User: The target is a 2Fe-2S ferredoxin-type domain-containing protein from Paracoccaceae.

Target sequence: MPDVTFLNIARTVEVQDGETILSAALAASIDYPHGCKSGRCGRCKTRLVEGAVDLFEHSRFALPPEERAAGLILACRAVPTGNASIVWLEGDATTRPFDTLRGEVV

Starting minibinder: PSEKEIMDVIAEYRADALDIIENDEDATEQDIIDVAALAINYMPHPIVIRQIRKDLKIIIKKLRKVKALRRLRKHQ

This is the structural model for those sequences.
């Protein structure tokens, strides 16, 4: 079972075979950024610093091919294939994606 | 961007948003809003922005209806 190191908090968590990085983080009570958990909303966007993952089906809007090529993943769709190190990109709880679109939902 | 590329982005947004409604019982309106914003950020063309803003309102209403139906079935 792979170990994943969450560099943001210097913590290492054992990830079960076939388990996503997000699932393991939430099971370990890590306050990991997430939303829809299906690879559509992009909140779990993460830099893969070391190691490799299998990245399952996701939206190209949430993770464009150029970002994937640059070493970014979606933690809700990424299953580590060996030991890995990551940094999640969404900041502390103060980060919000958009205010303009919210104002138009009336 | 070509007309085809514009229409593909709009269609992909609709598919992504509806997939969330259909397959994620914990889905929120914020999830639908976030997907719309990501699509617009990907292709900030005036036609894309206008059409996704229109679709967003329709899809949010659909989410509310789906959640109401799930609540009714849970109590039956």
């Amino acid at each position: 079972m792979p170990d994943v190191t969450f560099l943001n908090i210097a913590r290492t968590v054992e990830v079960q075979d076939g388990e996503t990085i997000l699932s393991a983080a939430l099971a370990a009570s890590i306050d990991y950024p997430h939303g829809c958990k299906s690879g559509r909303c992009g909140r779990c966007k993460t830099r893969l610093v070391e190691g490799a993952v299998d990245l399952f089906e996701h939206s190209r809007f949430a993770l464009p091919p150029e970002e994937r090529a640059a070493g970014l993943i979606l933690a809700c769709r990424a299953v580590p294939t060996g030991n890995a190190s990551i940094v999640w990109l969404e900041g502390d709880a103060t980060t919000r994606p958009f205010d303009t679109l919210r104002g138009e939902v009336v | 961007p070509s007309e085809k590329e514009i229409m593909d982005v709009i269609a992909e947004y609709r598919a992504d948003a509806l997939d969330i409604i259909e397959n994620d019982e914990d889905a929120t309106e914020q999830d639908i809003i976030d997907v719309a914003a990501l699509a617009i950020n990907y292709m900030p063309h005036p036609i894309v922005i206008r059409q996704i803003r229109k679709d967003l309102k329709i899809i949010i209403k659909k989410l509310r209806k789906v959640k109401a139906l799930r609540r009714l079935r849970k109590h039956q």

Reply: All structures and binding outcomes here are computed predictions, not measurements.

User: What does D16N/L38T do to the binder?

Reply: This mutant is predicted to bind better and becomes the template. On helix 1, Asn16 replaces aspartate's salt bridge to target Arg40 with a hydrogen bond, keeping the one to Ser59. On helix 2, the smaller Thr38 touches target Cys41, Phe61 and Ala62, as leucine does. Either substitution could supply the gain.

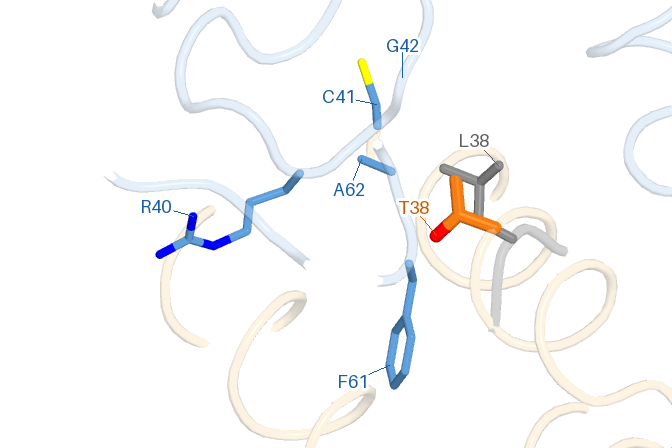
L38T beside target Arg40, Cys41, Phe61 and Ala62, with the old side chain gray, the new one orange and target residues blue. Dashes in these pictures mark polar contacts in a single prediction; the text goes by what most predictions agree on, which may be fewer bonds.

User: What about N16Q/Q30H?

Reply: It is predicted to bind far worse. In the template, Asn16 hydrogen-bonds to target Arg40 and Ser59, and Gln30 on helix 2 to target Arg102. A longer amide or a ring might misalign those bonds, but the mutant's placement is too uncertain to tell.

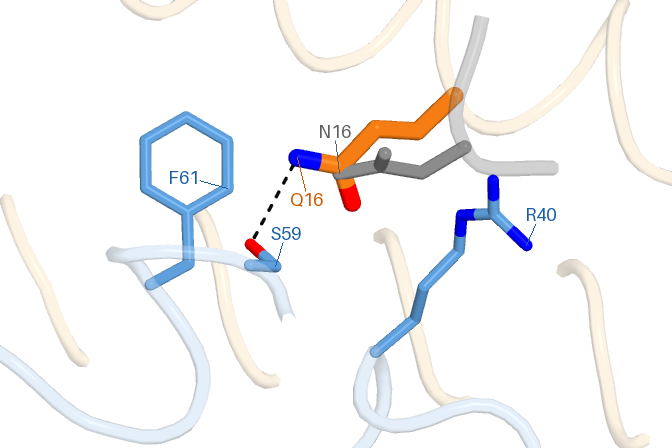
N16Q with target Arg40, Ser59 and Phe61.

User: And Y13V/N41D?

Reply: The pair is predicted to be harmful. Valine, like tyrosine, only grazes target Phe61 from helix 1. On helix 2, Asn41 rests against target Pro97, whereas aspartate merely brushes it and Arg96. Binder Ile33 gains contact with target Phe98, but binder Ala39 loses Phe61, which may matter more.

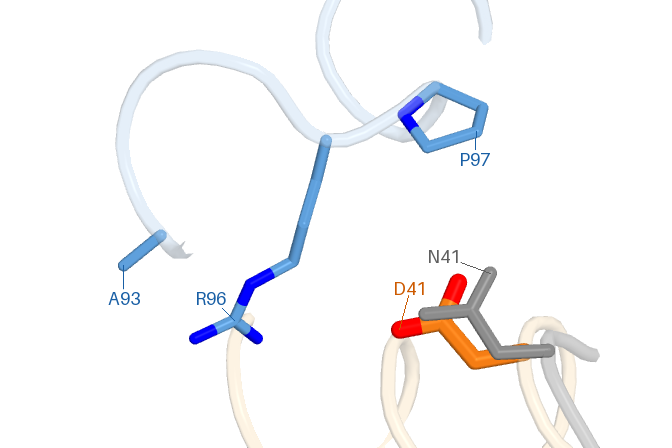
N41D with target Ala93, Arg96 and Pro97.

User: How does Y13F/I60V fare?

Reply: It is predicted to bind better, so both substitutions enter the template. Phe13 lacks tyrosine's hydroxyl and still skims target Phe61. Val60, on helix 3, keeps isoleucine's hydrophobic contact with target Val105. These similar contacts leave the gain unexplained.

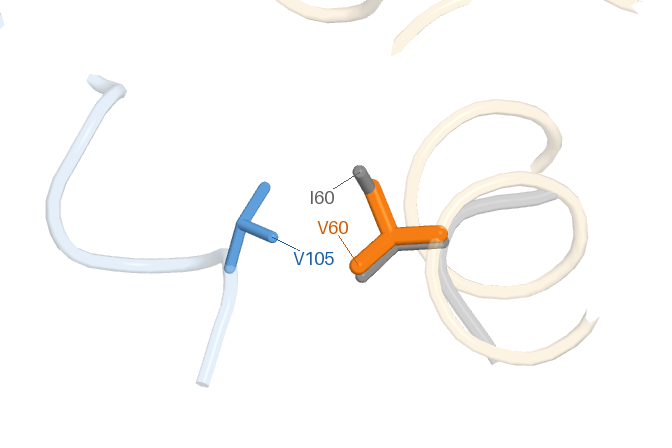
I60V beside target Val105.

User: What happens with D31S/T38A?

Reply: This mutant is predicted to bind worse. On helix 2, Asp31 lies against target Gly35 and Cys36, while serine offers only a hydrogen bond to the Gly35 backbone. Ala38 retains target Phe61 but gives up Cys41 and Ala62. Both smaller side chains may leave the interface underfilled.

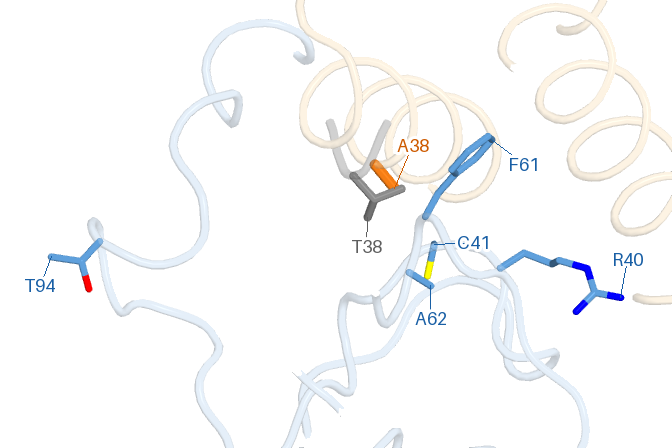
T38A with target Cys41, Phe61 and Ala62.

User: What about A39G/K57G?

Reply: Together they are predicted to be very harmful. Without its methyl group, binder position 39 hardly reaches target Phe61, and position 57 on helix 3 loses its faint contact with target Glu104. Glycine also favors helices poorly, so the fold may suffer.

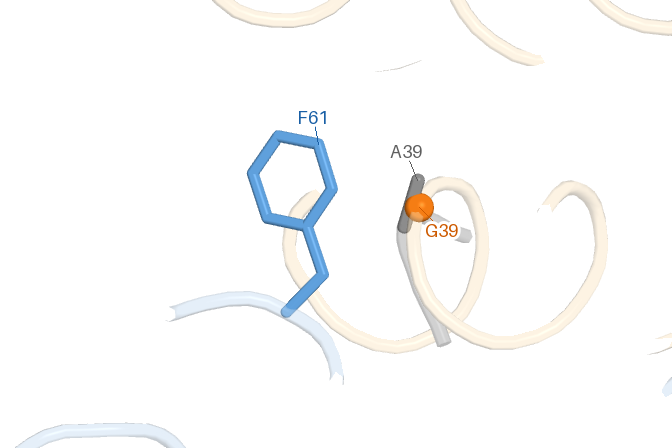
A39G beside target Phe61.

User: And N16S/K57Q?

Reply: The mutant is predicted to bind worse. Ser16 still touches target Arg40 but lacks asparagine's hydrogen bonds to it and Ser59, perhaps because it is too short. Gln57 gains a hydrogen bond to the backbone of target Glu104 and contact with Val105, apparently without compensating.

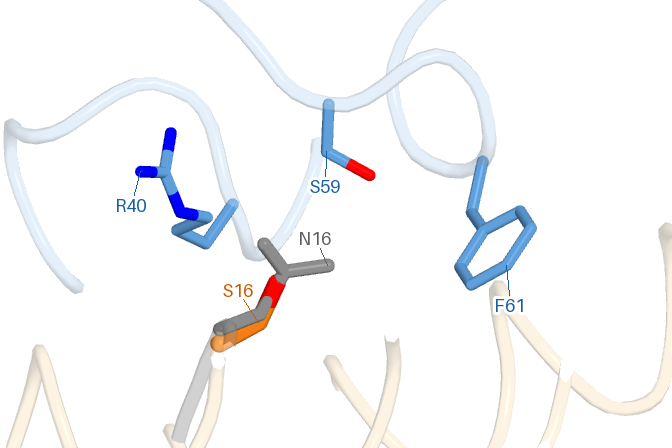
N16S with target Arg40, Ser59 and Phe61.

User: What does I20V/R53W do?

Reply: It is predicted to be harmful. Val20, on helix 1, preserves isoleucine's contacts with target Cys36 and Arg40. On helix 3, tryptophan abandons Arg53's salt bridge with target Glu104 and meets Phe98 instead, while binder Leu56 loses target Val105. Losing the charge pair is a plausible cost.

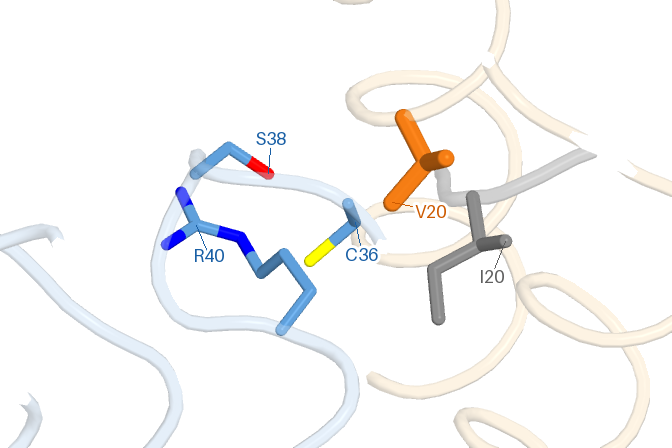
I20V with target Cys36, Ser38 and Arg40.

User: How about E29D/A37S?

Reply: This one is predicted to bind much worse. On the template's helix 2, Glu29 brushes target Val105 and Ala37 sits against target Phe98. Both replacements favor helices less, which might contribute, but no reliable arrangement emerges from which to read new contacts.

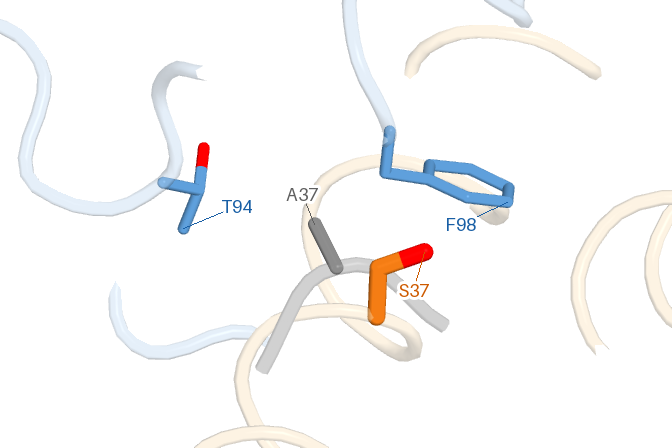
A37S laid onto the template's pose, with target Thr94 and Phe98.

User: And T38I/R53F?

Reply: These substitutions are predicted to be strongly harmful. Ile38 touches target Cys41, Phe61 and Ala62 just as threonine does, though it is bulkier and lacks the hydroxyl. Phe53 lies against target Leu101 and Glu104 but cannot form a salt bridge. That loss recurs with both aromatics at 53, although neither is tested alone.

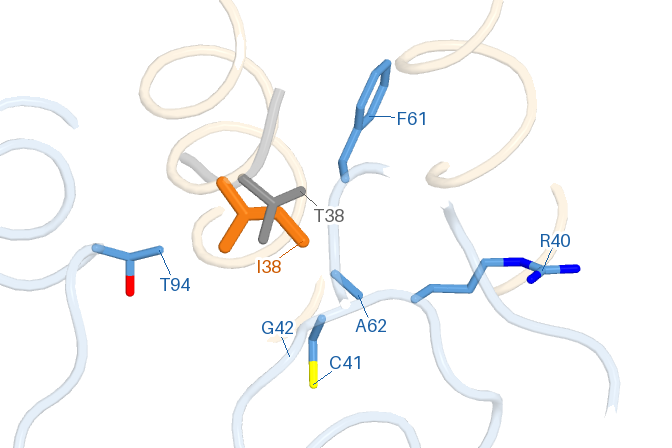
T38I with target Cys41, Phe61 and Ala62.

User: What about N41H/L56W?

Reply: The mutant is predicted to bind worse. His41 loses asparagine's light contact with target Thr95 and Arg96. On helix 3, Trp56 loses leucine's contact with target Val105, and binder Val60 loses it too. The large ring may disturb how this helix settles against the target.

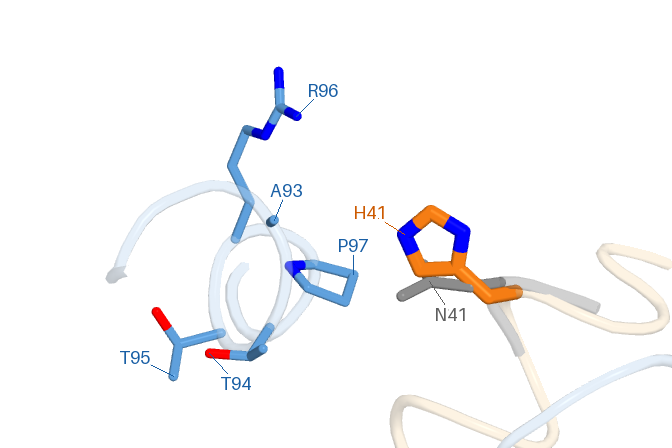
N41H with target Thr95, Arg96 and Pro97.

User: What if it is V35W/N41H?

Reply: That is predicted to bind far worse. Val35, on helix 2, nestles against target Arg40 and Cys41, whereas tryptophan leaves Cys41 and reaches Ser59 and Phe61. Binder Asn16 loses its bond to Ser59 and binder Ile20 loses target Cys36, suggesting that the ring crowds helix 1. His41 again makes no lasting contact.

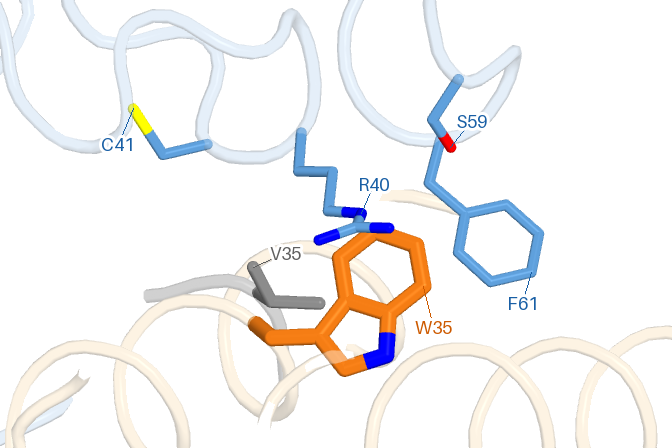
V35W with target Arg40, Cys41, Ser59 and Phe61.

User: How does I33S/D34E fare?

Reply: This helix 2 pair is predicted to be harmful. Ser33 loses isoleucine's contacts with target Arg102 and Val105. Glu34 keeps the salt bridge to target Arg43 but lacks aspartate's close fit against it and Cys41. The charge survives, so poorer packing may be responsible.

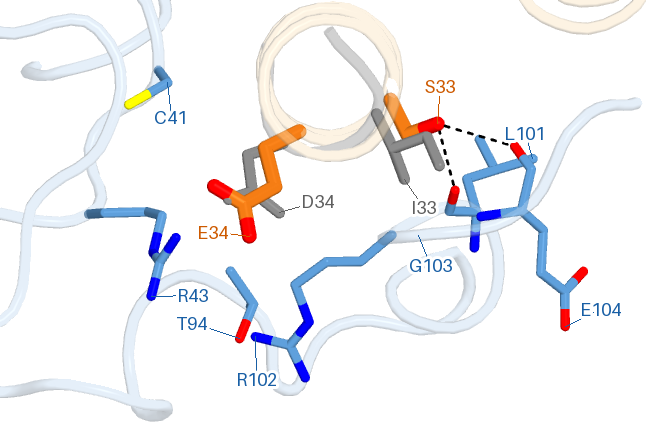
I33S and D34E with target Cys41, Arg43 and Arg102.

User: And D31M/A37R?

Reply: The mutant is predicted to bind better and becomes the template. Met31 covers target Gly35 and Cys36 as aspartate does, but with an uncharged side chain that may suit them more. Arg37 trades alanine's contact with target Phe98 for contact with Thr95 and a hydrogen bond to its backbone. Either could account for the improvement.

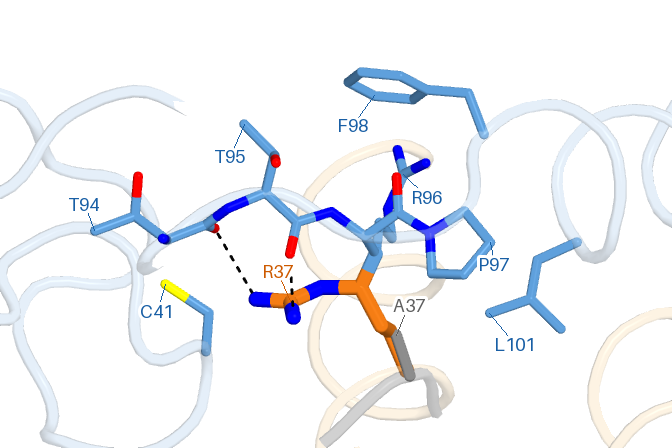
A37R with target Thr95, Arg96 and Phe98.

User: What does I33R/I40V do?

Reply: It is predicted to be harmless, with no clear gain, so the template stays. Arg33 gives up isoleucine's contacts with target Leu101 and Val105. On helix 2, Val40 meets target Phe98, where isoleucine only grazes Leu101, and binder Thr38 picks up target Cys41. These changes might offset one another.

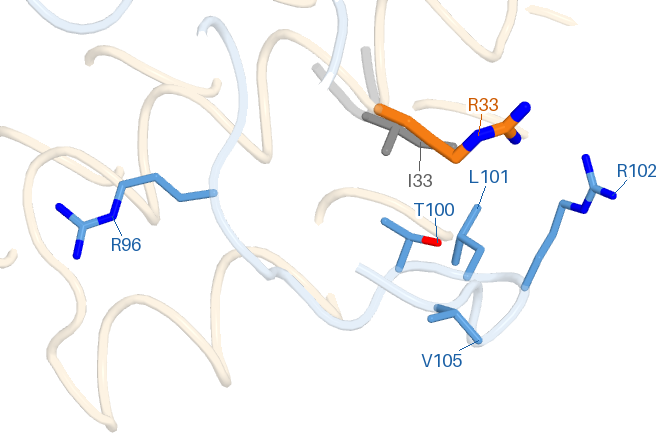
I33R with target Leu101, Arg102 and Val105.

User: What about N16K/R64M?

Reply: This mutant is predicted to bind far worse. It removes Asn16's hydrogen bonds and replaces Arg64, which just brushes target Val105 from helix 3. Lysine would bring a positive charge near target Arg40, so repulsion is plausible, but the modelled complex is too uncertain to confirm it.

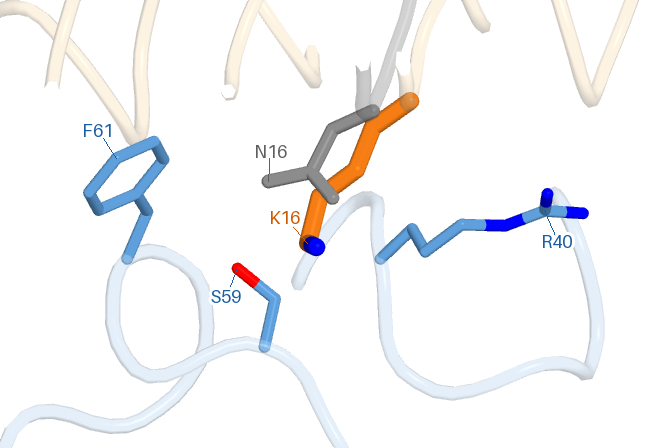
N16K with target Arg40, Ser59 and Phe61.

User: And K62L/A68K?

Reply: It is predicted to bind about as well as the template and is not kept. Neither helix 3 position holds a contact with the target before or after, which probably explains the tolerance.

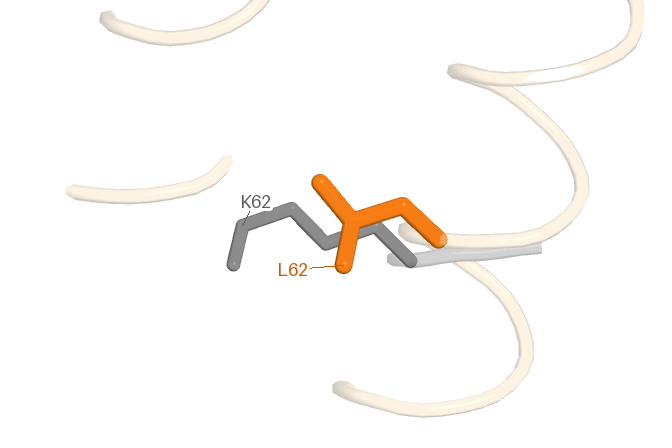
K62L, with no target residue close enough to draw.

User: How about I33R/L72K?

Reply: The pair is predicted to be harmless, and the template is unchanged. Position 72, on helix 3, stays clear of the target with either residue. Arg33 again loses target Leu101 and Val105, this time without a change at 40, suggesting that Ile33's contacts are dispensable in this template.

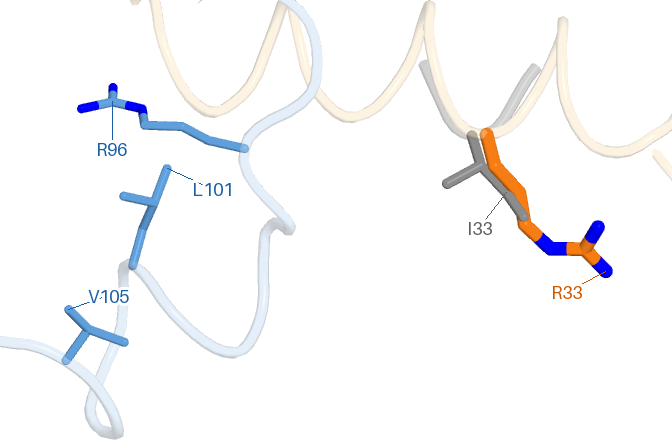
I33R with target Arg96, Leu101 and Val105.

User: Which design is best overall?

Reply: The template carrying Y13F/D16N/D31M/A37R/L38T/I60V, which is predicted to bind far better than the start, with a confidently modelled interface.

Its sequence: PSEKEIMDVIAEFRANALDIIENDEDATEQMIIDVARTAINYMPHPIVIRQIRKDLKIIVKKLRKVKALRRLRKHQ

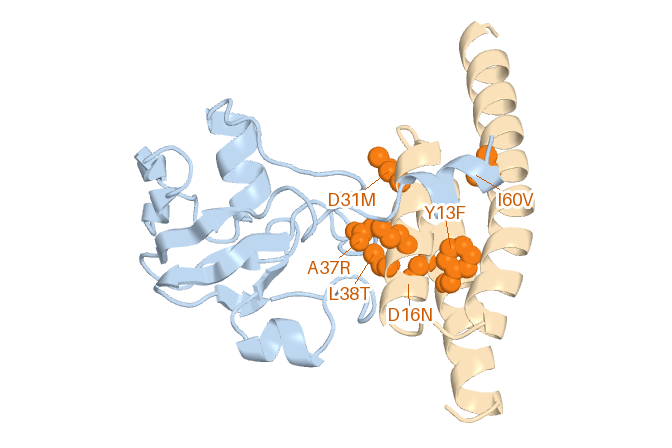
The final complex, with the target pale blue, the binder pale orange and side chains that differ from the start as orange spheres.

User: What does this target want from a binder?

Reply: Substitutions come in pairs, so individual preferences are inferences. Around target Arg40, Cys41 and Ser59, the predictions favor compact side chains: Asn16 for hydrogen bonds, with Ile20 and Val35 for packing. Target Phe61 is met by binder Val9, Glu12, Thr38, Ala39 and Tyr42, with threonine's modest size apparently suiting position 38.

The favored design also pairs acidic Glu12 and Asp34 with target Arg60 and Arg43, and hydrogen-bonds Gln30 to target Arg102. Uncharged Met31 covers target Gly35 and Cys36, and the long Arg37 reaches the backbone of target Thr95. On helix 3, Arg53 sits beside target Glu104, while aliphatic Leu56 and Val60 meet target Val105.

Binder positions 33, 62, 68 and 72 appear tolerant in this design. The predictions argue against aromatic rings at 35, 53 and 56, glycine in the contacting helices, and longer or shorter replacements for Asn16.